The binder covers two strands of its target, a DUF5110 domain-containing protein from Streptomyces, along with the loop that joins them and the largely hydrophobic surface between them. No binder here has been made or tested, so every structure and outcome is a computed prediction.

Target sequence: MPGDARGEQGGLTLTVAAGGSGTLSLYDDDGSSTVSKRATTVRARYCEQASSGRLTIGAARGTFVGQADRRQWTVRFLGVRQAPKAVTASGRPLPASAWSWDGDRHTLRVTLPARSTQEAVTMSWRSA

The starting binder, 79 residues long: MRVRFEFRVLEYDPATGRAVAEIILEVDGRRRRMENDRVAPRPYTEEQVRRILREDADPNSAYLLPFASFSDFDLEPDV

Backbone model:
């Protein structure tokens, strides 16, 4: 059947509350069978300091038929109280068009580049 | 569109406020299971979580929020 992997599929939005560190485990499967053990797990870790935060979204572990080969993450950070001075991904500044800060809602929204689901993505924001 | 939020505390440490919670979010029949492990010194209220979900939940949403303890709930359709 598949001879042709799709180049880019599916976006996910992760909403993260600033104000504390923590870990998310996200499970994904095809949803079609209760006896299937095929699933993927993605772990994300958020670490925060006084005026900065770092999010690492790990590579997917496990497989199932139909899983995404590429992922574009959008991340919303709730509770970012000052406009960020810098937002980086993979060690490089993101262009201003890739992120925005809503000062009324204290929300930072970041669109990360699409990448293989087998690669971890690290991003950070800094207000000072 | 139909949103169901299921929540179960797996671990809770009252001395630190650390909670491990399993969340199942169902949007339009698609179930997404996730687990949050974080210290929640100022957890969101159920009303805050309902607002977040009403504004942006879709089949492709995930959350790392300061959850504490909630009853399971459904969101009512937008009016």
């Amino acid at each position: 059947m598949p001879g042709d992997a799709r180049g880019e599929q599916g976006g996910l939005t992760l909403t993260v509350a600033a104000g504390g560190s923590g870990t998310l485990s996200l499970y994904d499967d095809d949803g079609s069978s209760t006896v299937s053990k095929r699933a993927t797990t993605v772990r994300a870790r958020y670490c925060e300091q006084a005026s900065s935060g770092r999010l690492t979204i790990g590579a997917a572990r496990g497989t199932f038929v139909g899983q995404a080969d590429r992922r574009q993450w959008t991340v919303r950070f709730l509770g970012v109280r000052q406009a960020p001075k810098a937002v980086t991904a993979s060690g490089r500044p993101l262009p201003a068009s890739a992120w925005s800060w809503d000062g009324d809602r204290h929300t930072l929204r970041v669109t990360l580049p699409a990448r293989s689901t087998q690669e971890a993505v690290t991003m950070s924001w800094r207000s000072a | 569109m139909r949103v169901r939020f299921e929540f179960r505390v797996l671990e809770y440490d009252p001395a630190t406020g650390r909670a491990v919670a399993e969340i199942i979010l169902e949007v339009d029949g698609r179930r997404r299971r996730m687990e949050n492990d974080r210290v929640a010194p100022r957890p969101y209220t159920e009303e805050q979580v309902r607002r977040i979900l009403r504004e942006d939940a879709d089949p492709n949403s995930a959350y790392l929020l300061p959850f504490a303890s909630f009853s399971d709930f459904d969101l009512e359709p937008d009016v």

The binder's third strand pairs backbone to backbone with target T23, S25 and Y27, and its fourth with target T13, T15 and A17. Every mutation is in the binder, and each round is judged against the current lead, initially the starting design.

Binder Y63, on the fourth strand, rests against target T15. Is Y63S a predicted upgrade? No, it's a large downgrade. Serine only grazes target L14, T15 and L24, probably because it is too short to replace the ring's packing.

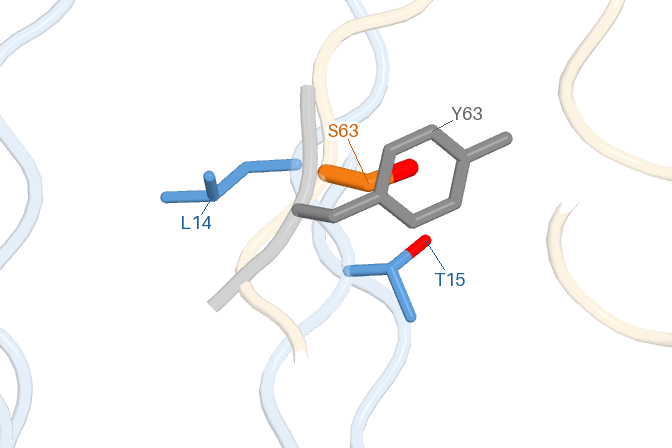
Y63S beside target L14 and T15, with the old side chain gray, the new one orange and target residues blue. The close-ups each come from a single predicted structure, whose polar contacts are dashed; some don't hold up in repeat predictions, and the text doesn't count them.

Binder R32, on the third strand, leans on target L26, and loop residue Y44 on target A17. What happens to predicted affinity with R32N and Y44L? It falls sharply. Asparagine hardly reaches L26 and leucine makes no lasting contact, so either could be responsible.

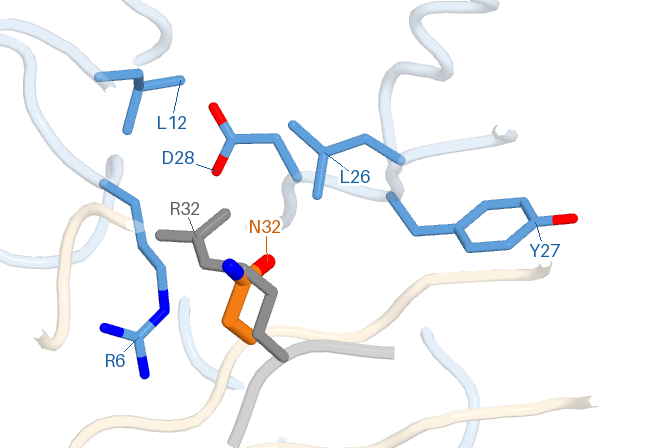
R32N near target R6, L26 and D28.

On the fourth strand, binder A62 touches target L26 and bonds through its backbone to T13 and T15, while binder Y63 covers T15. Can the A62V, Y63F variant out-bind the current lead? Yes, it is predicted to, and it becomes the lead. Valine keeps the backbone bonds and nestles among target L12, L14, L24, L26 and W73, while phenylalanine stays on T15. Filling that hydrophobic pocket is the likely gain, though neither mutation is tried alone.

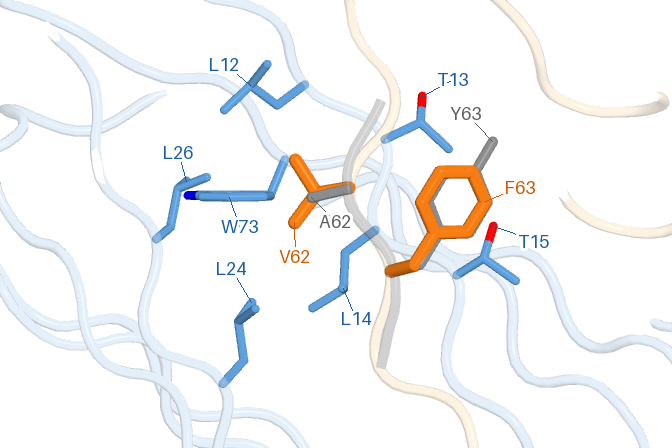
A62V and Y63F with target L12, L14, T15, L24, L26 and W73.

Binder R30, on the third strand, just brushes target R6 and D29. Would R30K strengthen the modelled grip? No, it weakens it. Lysine keeps the charge but finds no stable contact, and the loss of so faint a touch explains little.

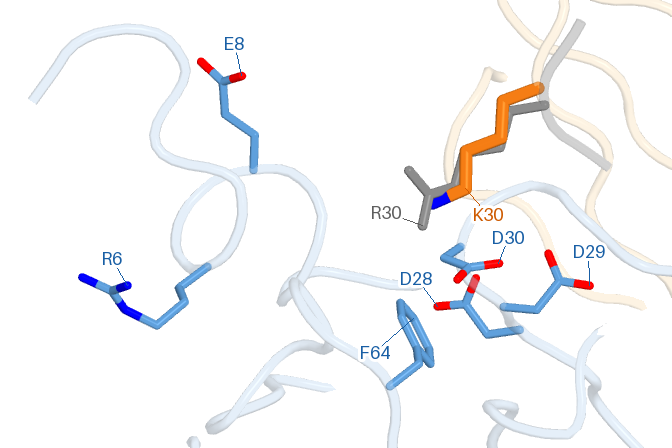
R30K near target R6, D28 and D29.

Binder Y12, on the first strand, has no lasting contact with the target. Should Y12E be avoided? Yes, predicted binding drops. Glutamate makes no lasting contact either, so the contacts offer no explanation.

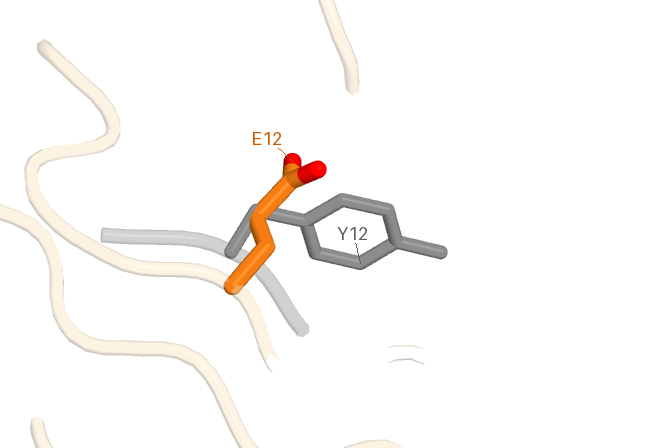
Y12E, with no target residue close enough to draw.

Binder R38, on the third strand, hydrogen-bonds to the backbone of target A17 and G20, and binder F63 lies on target T15. Is R38D with F63H harmful or helpful? Harmful, by prediction. Both new side chains merely skim the target. Aspartate cannot donate arginine's hydrogen bonds and histidine is more polar than phenylalanine, so both may contribute.

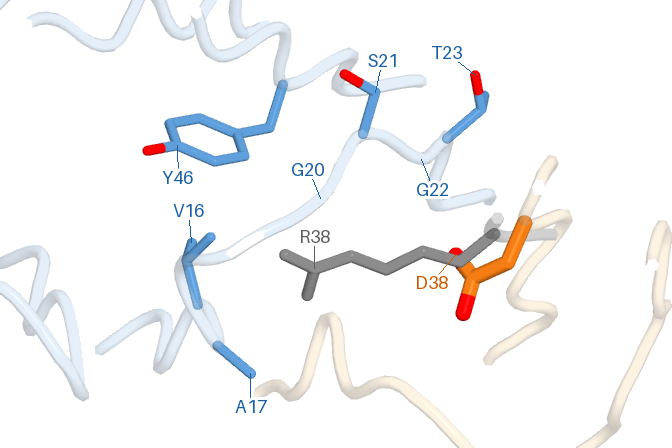
R38D near target A17, G20, S21 and G22.

Binder R32 still leans on target L26. Is R32Q an upgrade for predicted binding? No, it's a downgrade. Glutamine keeps the L26 contact, although binder L64 slips off target L24. Arginine's charge may matter too, since the acidic target D28 is nearby.

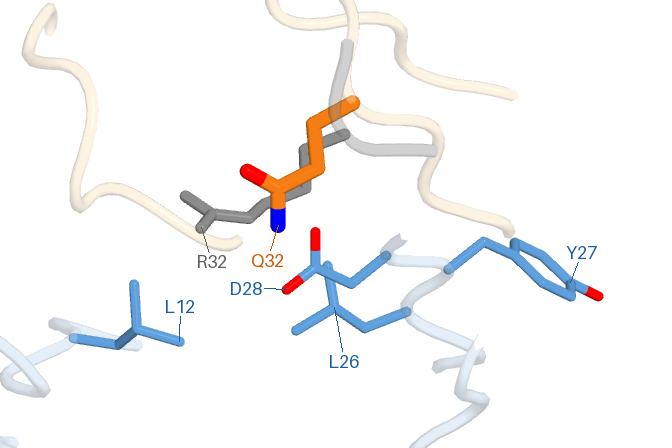
R32Q beside target L26, Y27 and D28.

Binder V62 fills the hydrophobic pocket, while loop residue L65 grazes target T15 and A17. What happens to computed affinity when V62A and L65V are introduced? It falls steeply. V65 settles on A17, but alanine packs against only L26. The emptied pocket is the likelier cause, though the pair cannot be separated.

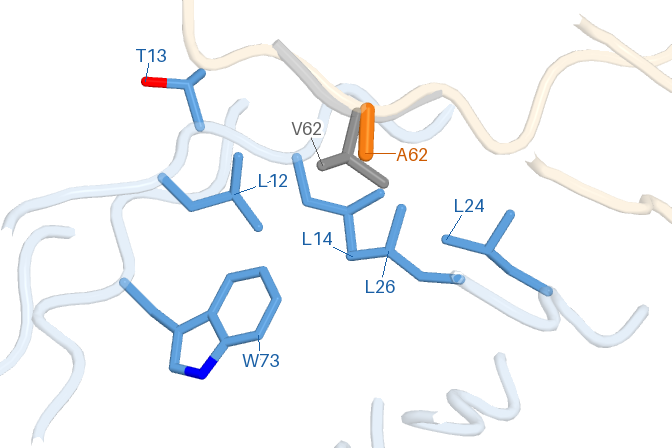
V62A among target L12, L14, L24, L26 and W73.

Binder R32 contacts target L26, and L64, on the fourth strand, sits against target V16 and L24. Can the R32Y, L64F variant out-bind the current lead? No, it is predicted to fall far short. Tyrosine moves to target L12, and phenylalanine adds target G22, T23 and Y46. Meanwhile binder V62 loses target L12 and L24, suggesting that the rings disturb its fit.

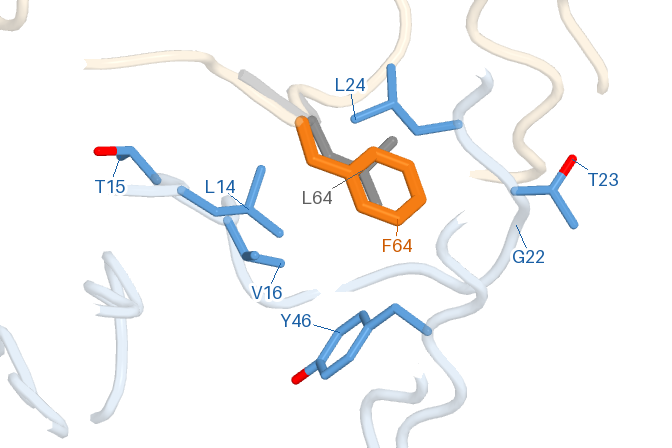
L64F among target V16, G22, T23, L24 and Y46.

Binder F63 covers target T15, and binder L65 lightly touches T15 and A17. Would F63M with L65Y tighten the predicted hold? No, it loosens it greatly. Neither newcomer packs well, the binder shifts, and its V62 leaves target L24. Flexible methionine may be a poor substitute for a flat ring, but tyrosine could share the blame.

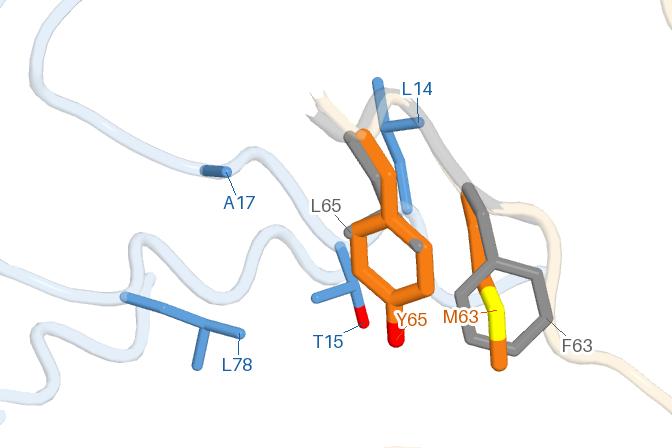
F63M and L65Y near target L14, T15 and A17.

Binder Y44 lies against target A17, while loop residue N60 touches target L12 and makes a backbone bond with T13. Should Y44K with N60R be avoided? Yes, modelled binding drops a long way. Arginine preserves both contacts, lysine scarcely reaches A17, and binder L64 loses target L24. Added positive charge near target R6 might hurt, but the cause is unclear.

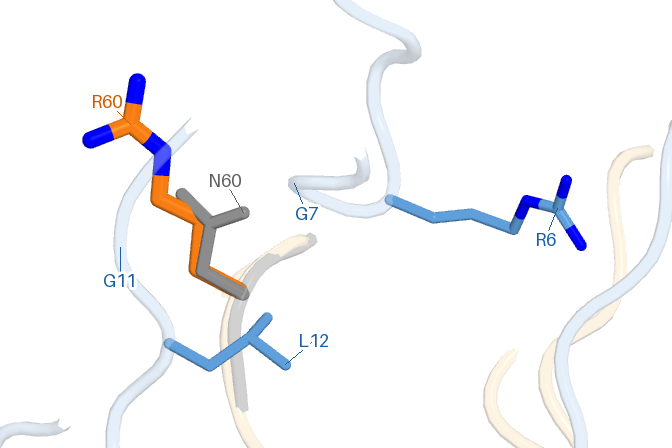
N60R near target R6, G11 and L12.

Binder L64 rests on target V16 and L24, with backbone bonds to T15 and A17. Is L64Y expected to be harmful or helpful? Very harmful, apparently. Tyrosine keeps all of these, adds target G22, T23 and Y46, and hydrogen-bonds to the G22 backbone. Yet binder V62 loses target L24, as it did alongside F64. A ring here probably crowds the interface, so extra contacts need not mean a better fit.

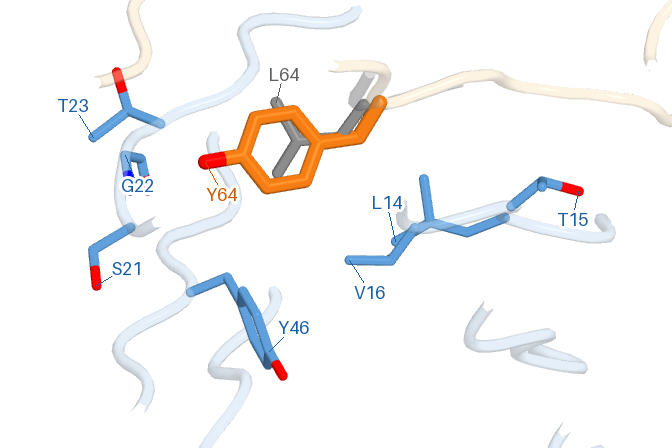
L64Y among target V16, G22, T23 and Y46.

Binder R38 bonds to the backbone of target A17 and G20, and nearby binder A40 brushes target G19 and G20. Is R38K with A40G a predicted upgrade? No, it's a sideways move, and the lead stays. Lysine bonds to the backbone of A17 and G19, while glycine remains peripheral. Another long, positive donor seems able to serve this loop.

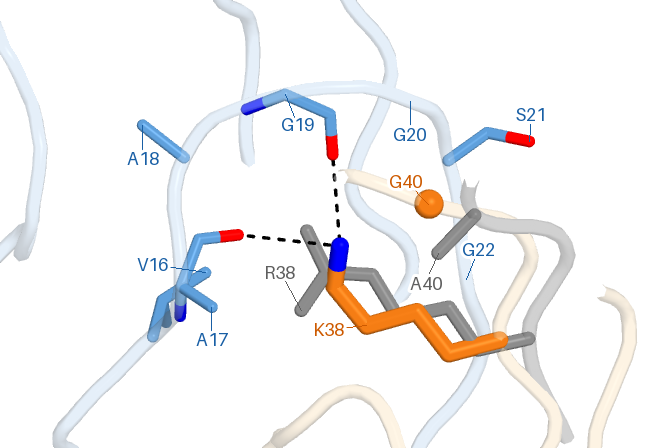
R38K and A40G along target A17, G19, G20 and G22.

Binder R30 skims target R6 and D29, and binder L64 packs against target V16 and L24. What happens to expected affinity with R30D and L64T? It plunges. Aspartate has no stable contact, threonine retains leucine's partners, and binder V62 loses target L12. Repulsion from target D28 and D29, or a smaller, more polar residue at 64, could be the reason.

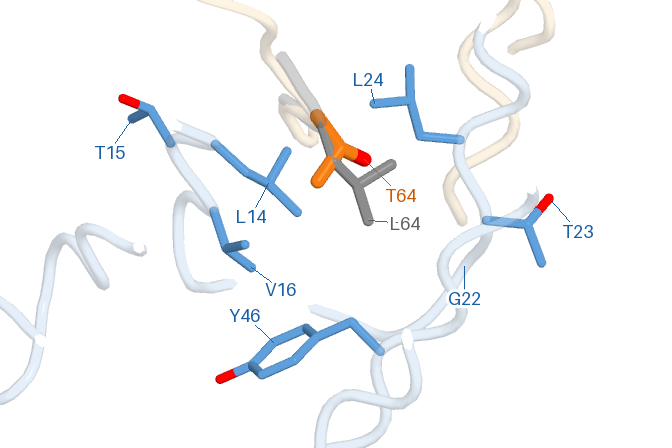
L64T near target V16 and L24.

Binder R32 lies across target L26. Can the R32D variant out-bind the current lead? No, the prediction puts it far behind. Aspartate holds no lasting contact. It is probably too short for L26 and unfavorably charged for target D28, which fits the milder loss with neutral, longer glutamine.

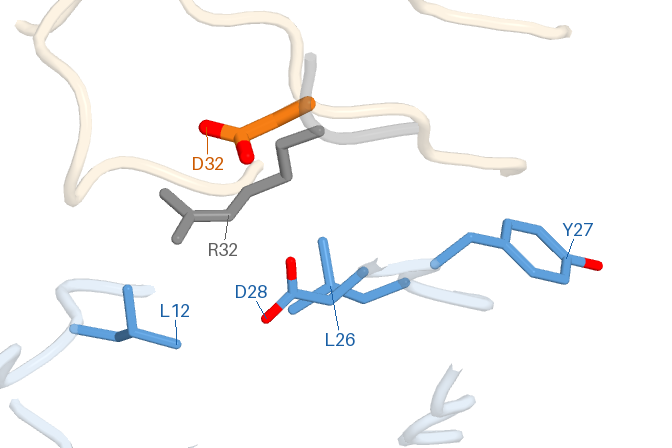
R32D near target L26 and D28.

Besides binder R32 on target L26, loop residue D56 forms a salt bridge with target R76. Would R32N with D56A strengthen the computed grip? No, it weakens it substantially. Asparagine turns to hydrogen-bond with target R6, and alanine hardly touches R76. Two original contacts vanish together, so neither loss can be singled out.

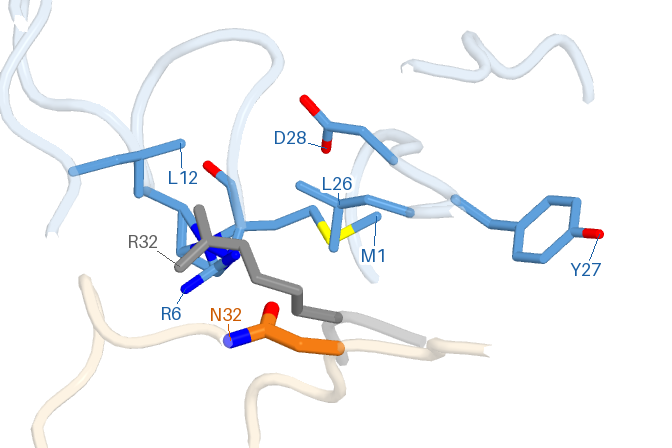
R32N near target R6, L12 and L26.

Binder R33, on the third strand, pairs with and packs against target Y27, while binder V62 occupies the pocket. Should R33F with V62H be avoided? Yes, predicted binding drops heavily. Phenylalanine keeps Y27 and adds target V35. Histidine bonds to the target T13 backbone but misses L24, and binder R32 loses target L26. A bulky polar ring plausibly suits this greasy pocket poorly, though it is not tried alone.

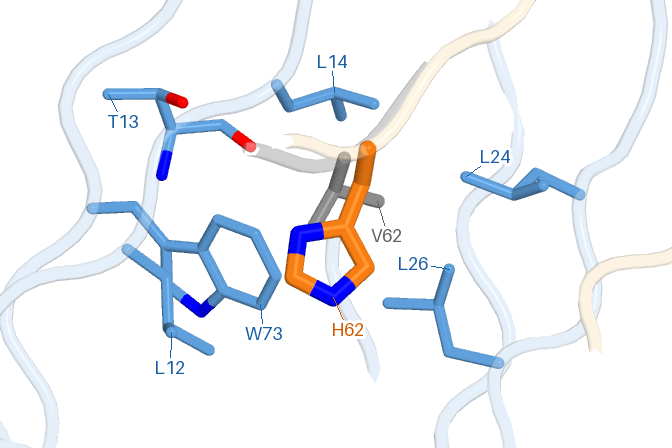
V62H among target L12, T13, L14, L24, L26 and W73.

Binder D56 is salt-bridged to target R76. Is D56H harmful or helpful? Helpful, the prediction says, and it becomes the lead. Histidine both hydrogen-bonds to R76 and packs against it, and binder P66 gains target G19. A ring lying against arginine may be worth more here than the charge pair.

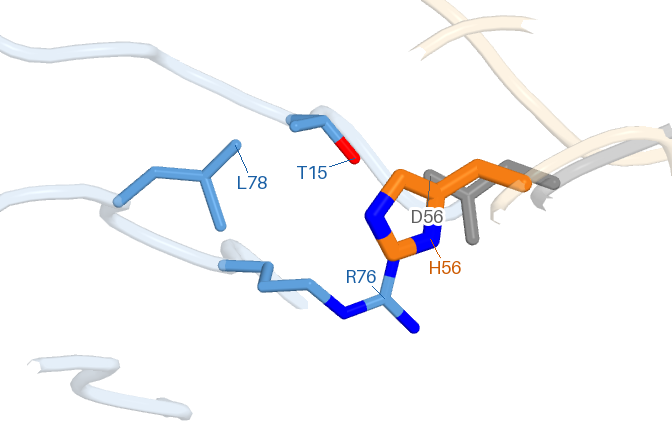
D56H beside target T15, R76 and L78.

Binder Y44 rests on target A17, and loop residue A68 has no regular target contact. Is Y44L with A68G an upgrade for modelled binding? Yes, and both are carried forward. Leucine only grazes A17 and glycine stays clear, but binder R42 gains a backbone bond with target G19, and binder L64 trades target V16 for T23. The loops may settle better, though the credit cannot be divided. The earlier loss with Y44L may therefore owe more to R32N.

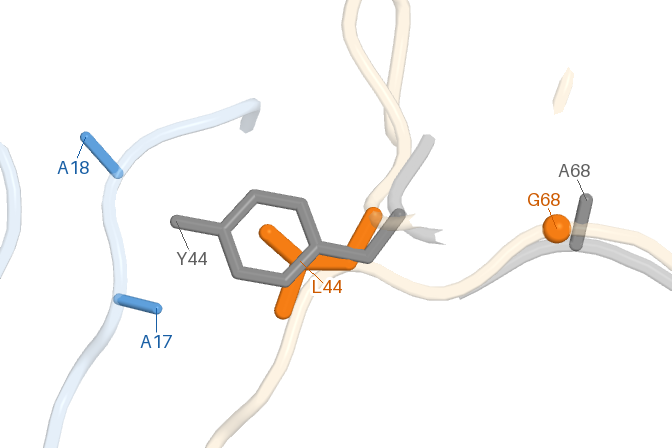
Y44L and A68G near target A17 and A18.

The best design overall carries Y44L, D56H, A62V, Y63F and A68G. It is predicted to bind far better than the starting design, with a confidently modelled interface.

Its sequence: MRVRFEFRVLEYDPATGRAVAEIILEVDGRRRRMENDRVAPRPLTEEQVRRILREHADPNSVFLLPFGSFSDFDLEPDV

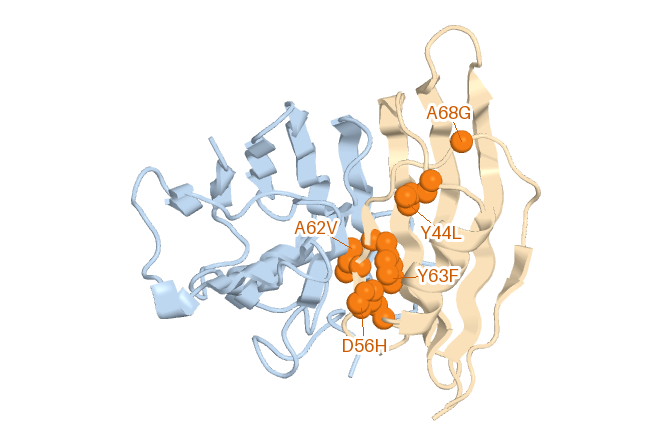
The final complex, with the target pale blue, the binder pale orange and the side chains that differ from the start as orange spheres.

The predictions favor a binder that pairs with both target strands and places a compact hydrophobic residue, valine at 62, among target L12, L14, L24, L26 and W73. Beside it, they favor phenylalanine or tyrosine at 63 over target T15, and leucine at 64 against target L24. Around this core, they prefer arginine at 32 on target L26, histidine at 56 against target R76, and a long, positive donor at 38 for the target's A17 to G20 loop. In the best design, binder R38 and R42 also form salt bridges with target E48.

The predictions argue against serine at 63, a bulky ring at 64, glutamine or aspartate at 32 and, on evidence from paired mutations only, alanine or histidine at 62. Even binder Y12 and R30, which have little or no contact, are best left as they are.